Mutating an antibody Fv against a Rhodococcus LuxR family regulator

The antibody covered a largely helical surface, with adjoining loops, on a LuxR family transcriptional regulator from Rhodococcus. The patch mixed charged side chains with exposed nonpolar ones. All structures and binding outcomes here came from computation, and none was measured in an experiment.

Target sequence: MTTASLDHLRPPQIHAVPGQAHPMARGLRRPHLSPREIEVLLHWLRCDSKNEVAAGLFLSIGTVNTHLARIRTKYRDVGRSAPTKAALVARAVQDGLIELHEL

Starting Fv: VH: QVQLPESGPRLVKPSETLSLTCSVSGESVSSRNSYWTWIRQHPGKGLEWIGNILGRGYTDYSPSLKTRLTISIDTSKNQFYLRLNSATAADTAVYYCARFGRPRSPSPIPRLALDVWGQGTTVTVSS VL: DIVMTQSPLSLPVTPGEPASISCRSSQSLLDVEGYSDLDWYLQKPGQSPQLLIYLASIRASGVPDRFSGSGSGTYFTLKISRVEAEDVGVYYCMQSLEIPFTFGQGTKVEIK

Computed backbone of the complex, before any changes:
């Protein structure tokens, strides 16, 4: 775990609370993702291809790409850039949107 | 049918914490399909969105309240909560909980709206 | 923040006559998938708000067909084809495109 904490005057919690942001991510700025953006993101994280996401959500691949681009922009705008799928996984886990055992 | 009764103290002293509970029935509060929402209405005024929580604990807060605001979930009681620290007279309002969820519809539209509301509870912040 | 502006703010009506309420947003409410993320709510006297219309034009379950919504982008209209006494109350538009979600000021509909 290689995160920097904004609360280094307080000891970090060493275990995640279910349904909460990861303890090491406290103090990080969070993007304002819409409910639909979260739905698209979580499908993307669970799928092997964008074709699978598009089929599952009844969207075109172009629309899926537009959603993912907006999600990445929102993370970049808060200083937490996520240019790869692996980076998006890290962001989603940090923010409590998904837990590792669900992947 | 989903129901969302609000509860909590109706009188709060200035500088203390305003705390409310929404009890959810008819759906699990941890559902991935719905956001659980707080909205308030000042006397004689319109509606103001306070914040949302997704059942896993992901929250969005109104920027104007964010520094004082906590929304949380207790899955064992199927409840979600509002805490607003450092209350002032400006926080006097009717508080509603609501579901930001998929409205029942013949068309399968993947969009959410505030389709279920609680009855509202009046909170007065006064000495 | 997206500002929602309703007109009129007060609308006295005669039962049996049509009524129309407009809502304007400070920026487009068109989302990535081509929907306008604009909803209409009615708060009857002494009651909680209830959903009437979502995505600008879709009636919620149980809402009479005398209610209709139209518009796209930045300008939206709610119409009641023939007002009934039970339609009195305050009507709100709301955008759900971006956080924070924001409401119009409300339009109070009352019988003349």
């Amino acid at each position: 775990m290689t995160t920097a904490s904004l609360d280094h005057l307080r000891p970090p919690q060493i275990h995640a609370v279910p349904g909460q942001a990861h303890p090491m991510a406290r103090g990080l700025r969070r993007p304002h993702l819409s409910p639909r953006e979260i739905e698209v993101l979580l499908h993307w994280l669970r799928c092997d291809s964008k074709n699978e996401v598009a089929a599952g959500l009844f969207l075109s691949i172009g629309t899926v790409n537009t959603h993912l681009a907006r999600i990445r922009t929102k993370y970049r705008d808060v200083g937490r850039s996520a240019p790869t799928k692996a980076a998006l996984v890290a962001r989603a886990v940090q923010d409590g949107l998904i837990e590792l055992h669900e992947l | 049918q989903v129901q969302l009764p609000e509860s909590g103290p109706r009188l709060v002293k200035p500088s203390e914490t305003l705390s409310l509970t929404c009890s959810v029935s008819g759906e699990s509060v941890s559902s991935r399909n719905s956001y659980w929402t707080w909205i308030r209405q000042h006397p004689g005024k319109g509606l103001e969105w306070i914040g949302n929580i997704l059942g896993r604990g992901y929250t969005d807060y109104s920027p104007s309240l964010k520094t004082r605001l906590t929304i949380s979930i207790d899955t064992s009681k199927n409840q979600f909560y509002l805490r607003l620290n450092s209350a002032t007279a400006a926080d006097t309002a009717v508080y509603y909980c609501a579901r930001f969820g998929r409205p029942r519809s013949p068309s399968p539209i993947p969009r959410l709206a505030l389709d279920v509301w609680g009855q509202g509870t009046t909170v007065t912040v006064s000495s | 923040d997206i500002v929602m502006t309703q007109s009129p703010l007060s609308l006295p009506v005669t039962p049996g006559e049509p009524a129309s309420i407009s809502c304007r947003s400070s920026q487009s409410l068109l989302d990535v998938e081509g929907y306008s993320d604009l909803d209409w709510y009615l708060q009857k006297p002494g009651q909680s708000p209830q959903l009437l219309i979502y995505l600008a034009s879709i009636r919620a379950s149980g809402v009479p067909d005398r209610f209709s919504g139209s518009g796209s982008g930045t300008y939206f209209t709610l119409k009641i084809s023939r007002v009934e006494a039970e339609d009195v109350g305050v009507y709100y538009c709301m955008q759900s495109l971006e956080i924070p979600f924001t409401f119009g000021q409300g339009t109070k509909v009352e019988i003349k």

Residues are numbered sequentially along each chain. At the start, heavy-chain Y35, F100 and L112 gathered around target P35, while heavy-chain Y58 lay against target I38, D95 and L97. Light-chain V32 rested on target T66, H67 and R70, and light-chain E33 formed a salt bridge with target R36.

The first trial, heavy-chain P110V in CDR-H3, increased predicted affinity. The proline had simply rested against target R36, whereas the valine hydrogen-bonded to it through the backbone. Replacing proline frees an amide NH and loosens the backbone, either of which may have helped. Elsewhere, heavy-chain D60 gained a salt bridge with target R30 and light-chain F101 reached target P35, though backbone hydrogen bonds to target G19 and P31 disappeared. This design became the current lead.

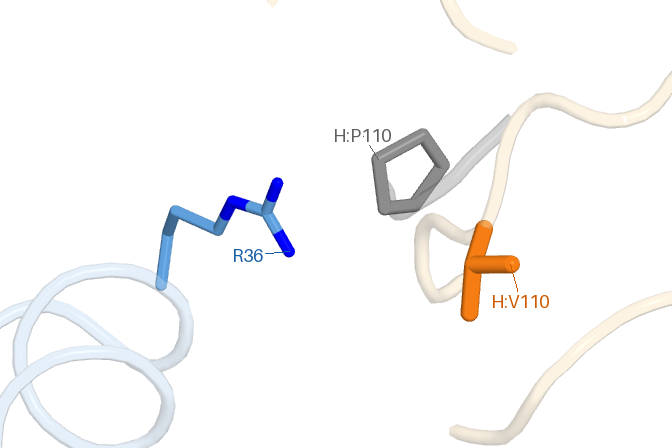
Heavy-chain P110V beside target R36, with the old side chain in gray, the new one in orange and target residues in blue. These views use one predicted model apiece and draw its polar contacts as dashes; the text goes by what most predictions agree on, which may be fewer bonds.

Light-chain S96I in CDR-L3 was predicted to impair binding. Serine had only grazed target P35, and isoleucine did little more at S34 and P35. Heavy-chain Y35 and Y58 gained contacts, but the heavy-chain D60 salt bridge was lost and F100 left target P35. The branched side chain perhaps disturbed its neighbours, and it was dropped.

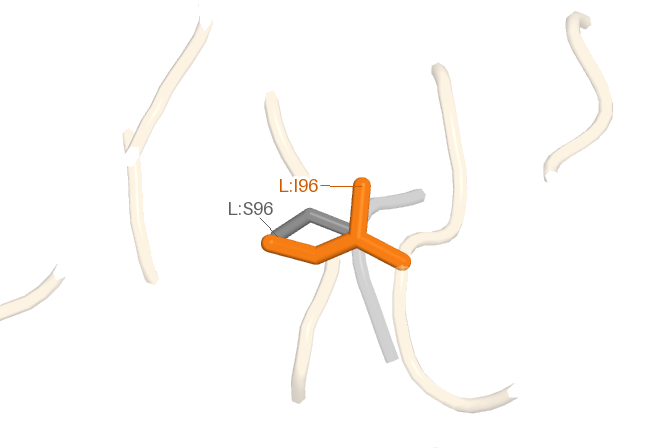
Close-up of light-chain S96I.

With heavy-chain Y58R in CDR-H2, predicted binding was greatly reduced. The tyrosine had hydrogen-bonded to target R30 and nestled against R30, I38, D95, G96 and L97. Arginine kept only R30 and L97, and the neighbouring D60 salt bridge broke. Losing the ring while putting a positive charge beside target R30 probably accounted for the damage.

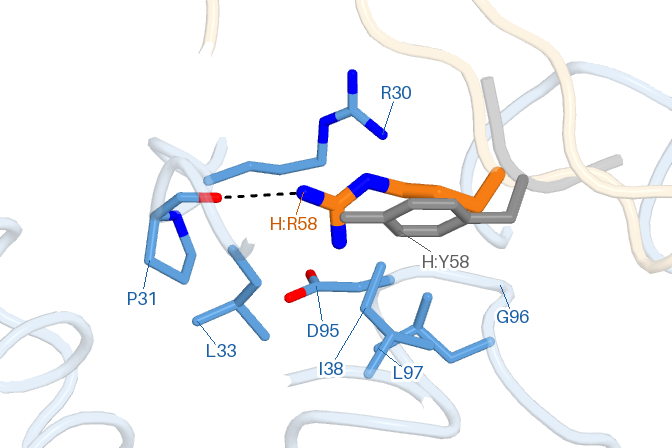
Heavy-chain Y58R among target R30, P31, L33, I38, D95, G96 and L97.

One position earlier, heavy-chain G57R raised predicted affinity. The glycine had no stable contact in the current lead. Arginine reached across target G96, hydrogen-bonded to the backbone of V93 and formed a salt bridge with E99, while heavy-chain R32 settled against target L42 and L97. A long cation seemed well suited to this acidic edge, and the mutation joined P110V in the current lead.

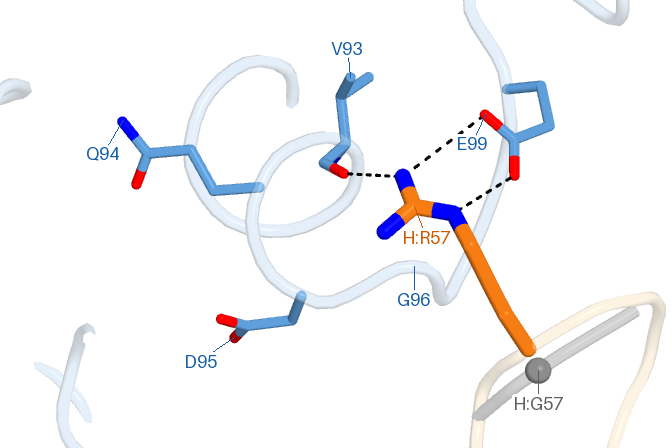
Heavy-chain G57R with target V93, Q94, D95, G96 and E99.

Predicted binding was improved by the next trial, heavy-chain L112K in CDR-H3. The leucine had lacked a lasting contact since P110V, and lysine formed a salt bridge with target E39, the likely source of the gain. Light-chain E33 and I99 also picked up target T63 and P35, respectively, while heavy-chain Y58 slipped off target D95. The current lead now carried P110V, G57R and L112K.

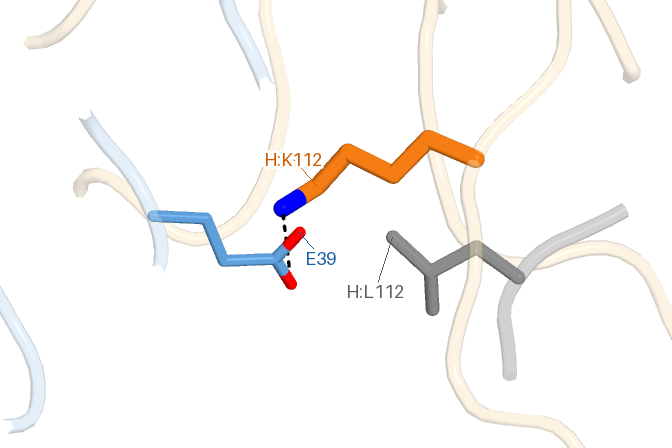
Heavy-chain L112K next to target E39.

Light-chain E98D in CDR-L3 left predicted binding essentially unchanged. The shorter acid turned a glancing contact with target H32 into a hydrogen bond, but heavy-chain R32 lost its salt bridge with target E99. The two effects may have cancelled, and the mutation was not kept.

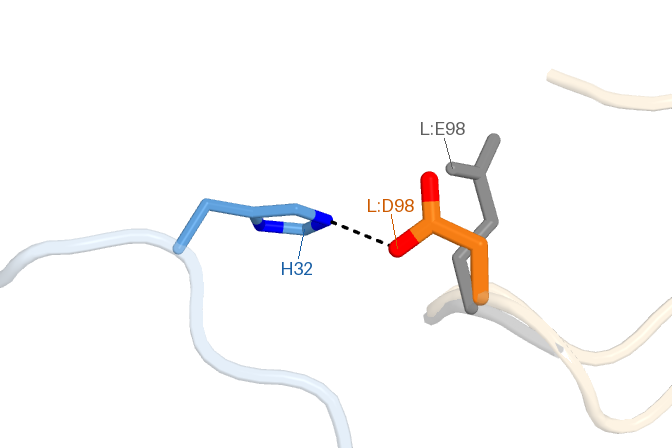
Light-chain E98D next to target H32.

Heavy-chain P108Q in CDR-H3 made no real difference to predicted affinity. Glutamine leaned on target F58, as proline had. The pose shifted, bringing heavy-chain V110 onto F58 and taking light-chain E33 off target T63. This contact apparently did not require proline, and the current lead stood.

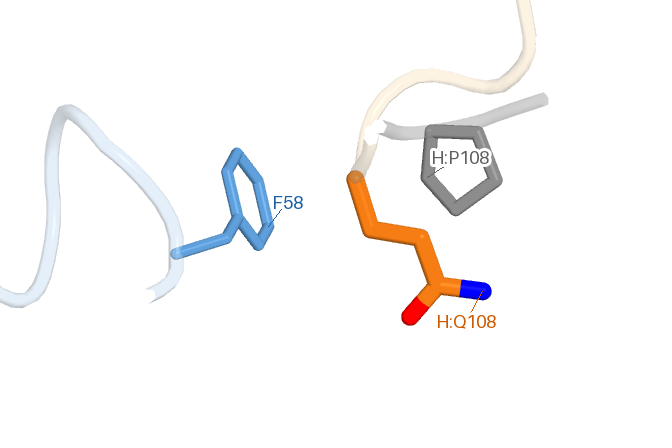
Heavy-chain P108Q near target F58, with the old binder laid onto the new pose.

Predicted affinity decreased sharply with heavy-chain Y58G. Glycine gave up the tyrosine's hydrogen bond and its contacts with target R30 and I38, and only brushed G96 and L97. The antibody shifted, and heavy-chain R57 lost its hold on target V93 and G96. This suggested that the ring both filled its own site and positioned its neighbour.

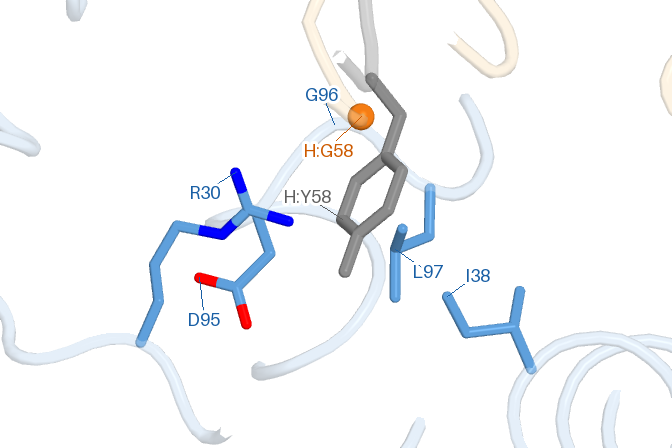
Heavy-chain Y58G with target R30, I38, D95, G96 and L97.

Heavy-chain Y58E was predicted to impair binding, though less severely. Glutamate replaced the hydrogen bond to target R30 with a salt bridge and still touched I38 and L97, but no longer G96. The pose moved, costing heavy-chain R57 its bond to target V93 and heavy-chain R32 its contacts with target L97 and E99. A complementary charge seemed to make up only partly for the broad aromatic face, so tyrosine stayed.

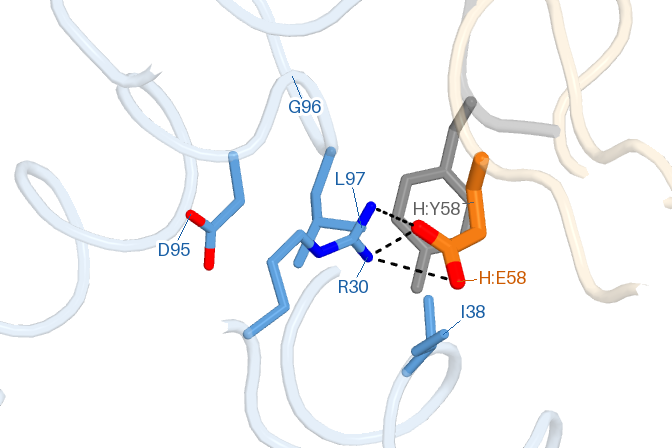
Heavy-chain Y58E with target R30, I38, D95, G96 and L97.

Heavy-chain R111M in CDR-H3 reduced predicted binding. The arginine had lain against target R36 despite their like charges, and methionine kept that contact without the repulsion, so the local contacts did not explain the result. Farther away, light-chain E33 and I99 lost target T63 and P35, although heavy-chain Y58 regained target D95. The arginine, which may have supported the surrounding loops, was retained.

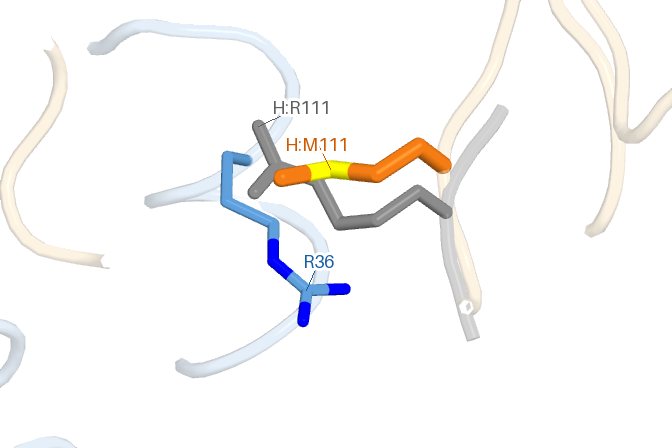
Heavy-chain R111M beside target R36.

For heavy-chain R32I in CDR-H1, predicted binding was about the same. Arginine had formed salt bridges with target E99 and E102, hydrogen-bonded to the L97 backbone and touched L42 and L97, but it also sat near the positive R46. Isoleucine simply lay against L42 and R46. Nonpolar contact and relief of repulsion possibly balanced the lost polar bonds. The current lead kept its arginine.

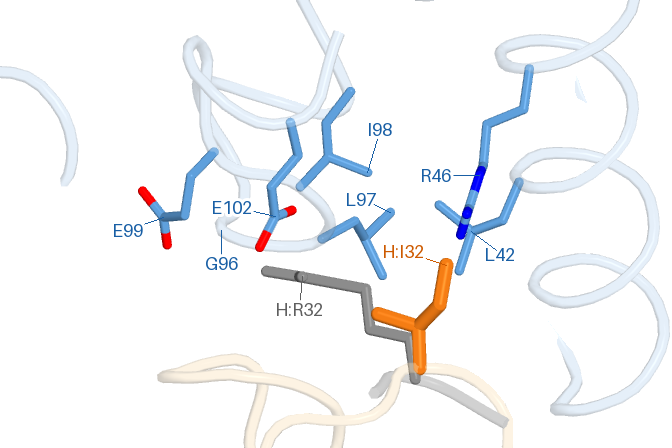
Heavy-chain R32I among target L42, R46, G96, L97, I98, E99 and E102.

Predicted affinity held steady with heavy-chain R56K in CDR-H2. The arginine by then only skimmed target E99, and lysine made no persistent contact, so there was probably little to lose. The mutation was not adopted.

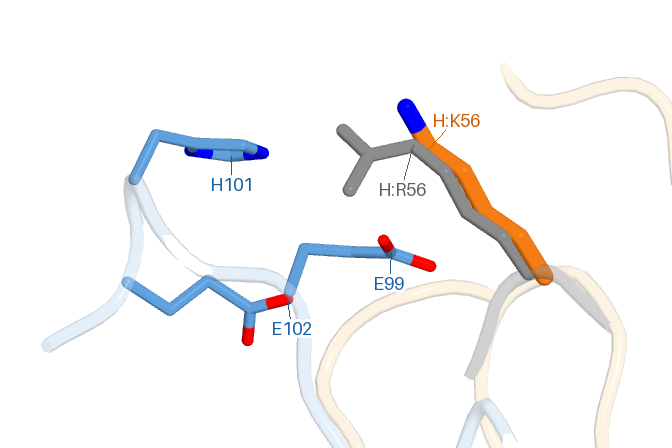
Heavy-chain R56K near target E99, H101 and E102.

Heavy-chain D60R in CDR-H2 decreased predicted affinity. The charge reversal traded the salt bridge with target R30 for a hydrogen bond to the backbone of target L33. New contacts from heavy-chain Y35, Y58 and K112 did not compensate, which suggested that an acid suited the neighbourhood of R30 better. Aspartate remained.

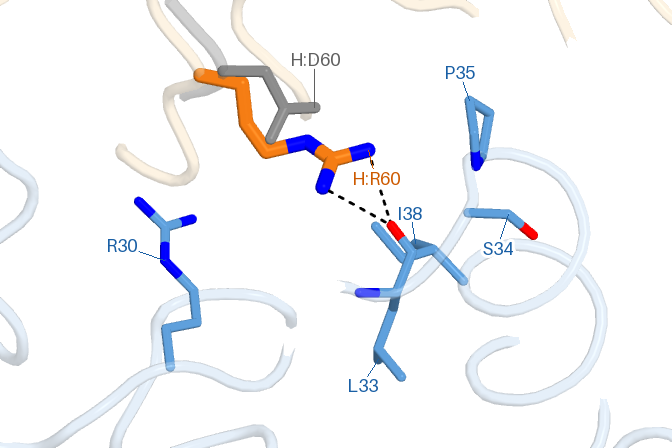
Heavy-chain D60R with target R30, L33, S34, P35 and I38.

Heavy-chain T59S in CDR-H2 left predicted binding unchanged. Both residues hydrogen-bonded to target R30 through their backbone, so the threonine's methyl group appeared dispensable. The current lead was not replaced.

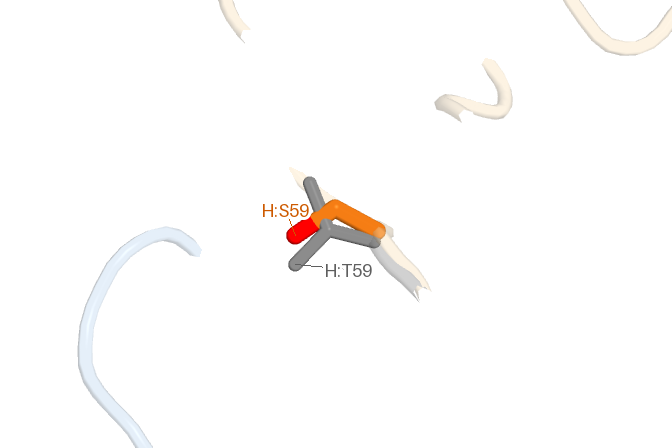
Close-up of heavy-chain T59S.

The best design overall combined heavy-chain P110V, G57R and L112K. Its predicted binding was far better than that of the starting Fv, and its interface was modelled with confidence.

Final Fv: VH: QVQLPESGPRLVKPSETLSLTCSVSGESVSSRNSYWTWIRQHPGKGLEWIGNILGRRYTDYSPSLKTRLTISIDTSKNQFYLRLNSATAADTAVYYCARFGRPRSPSPIVRKALDVWGQGTTVTVSS VL: DIVMTQSPLSLPVTPGEPASISCRSSQSLLDVEGYSDLDWYLQKPGQSPQLLIYLASIRASGVPDRFSGSGSGTYFTLKISRVEAEDVGVYYCMQSLEIPFTFGQGTKVEIK

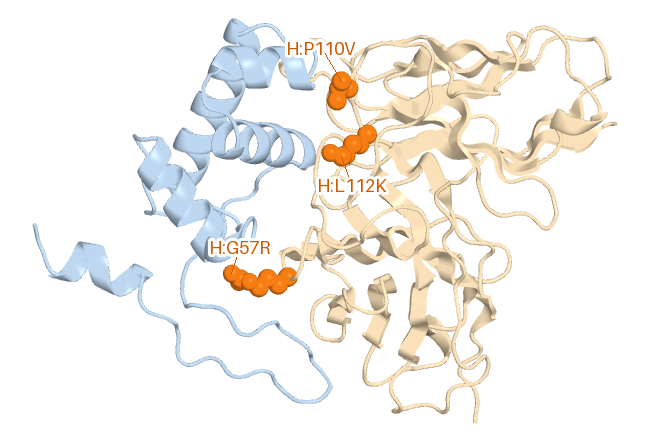
The whole final complex, with the target in pale blue, the binder in pale orange and side chains that differ from the start as orange spheres.

For this target, the predictions favored tyrosine at heavy-chain 58, spanning target R30, I38, G96 and L97, with an acid at heavy-chain 60 to pair with R30. They favored long cations at heavy-chain 57 and 112, facing target E99 and E39, valine over proline at 110 beside target R36, and arginine over methionine at 111. Heavy-chain Y35 and F100 and light-chain I99 and F101 enclosed target P35, while light-chain V32 and E33 covered the area around target H67, though none of these was mutated. Heavy-chain 32, 56, 59 and 108 and light-chain 98 tolerated the one substitution tried at each. The changes to avoid, according to the predictions, were removing the ring at heavy-chain 58, placing arginine at 58 or 60 near target R30, and putting a bulky branched residue at light-chain 96.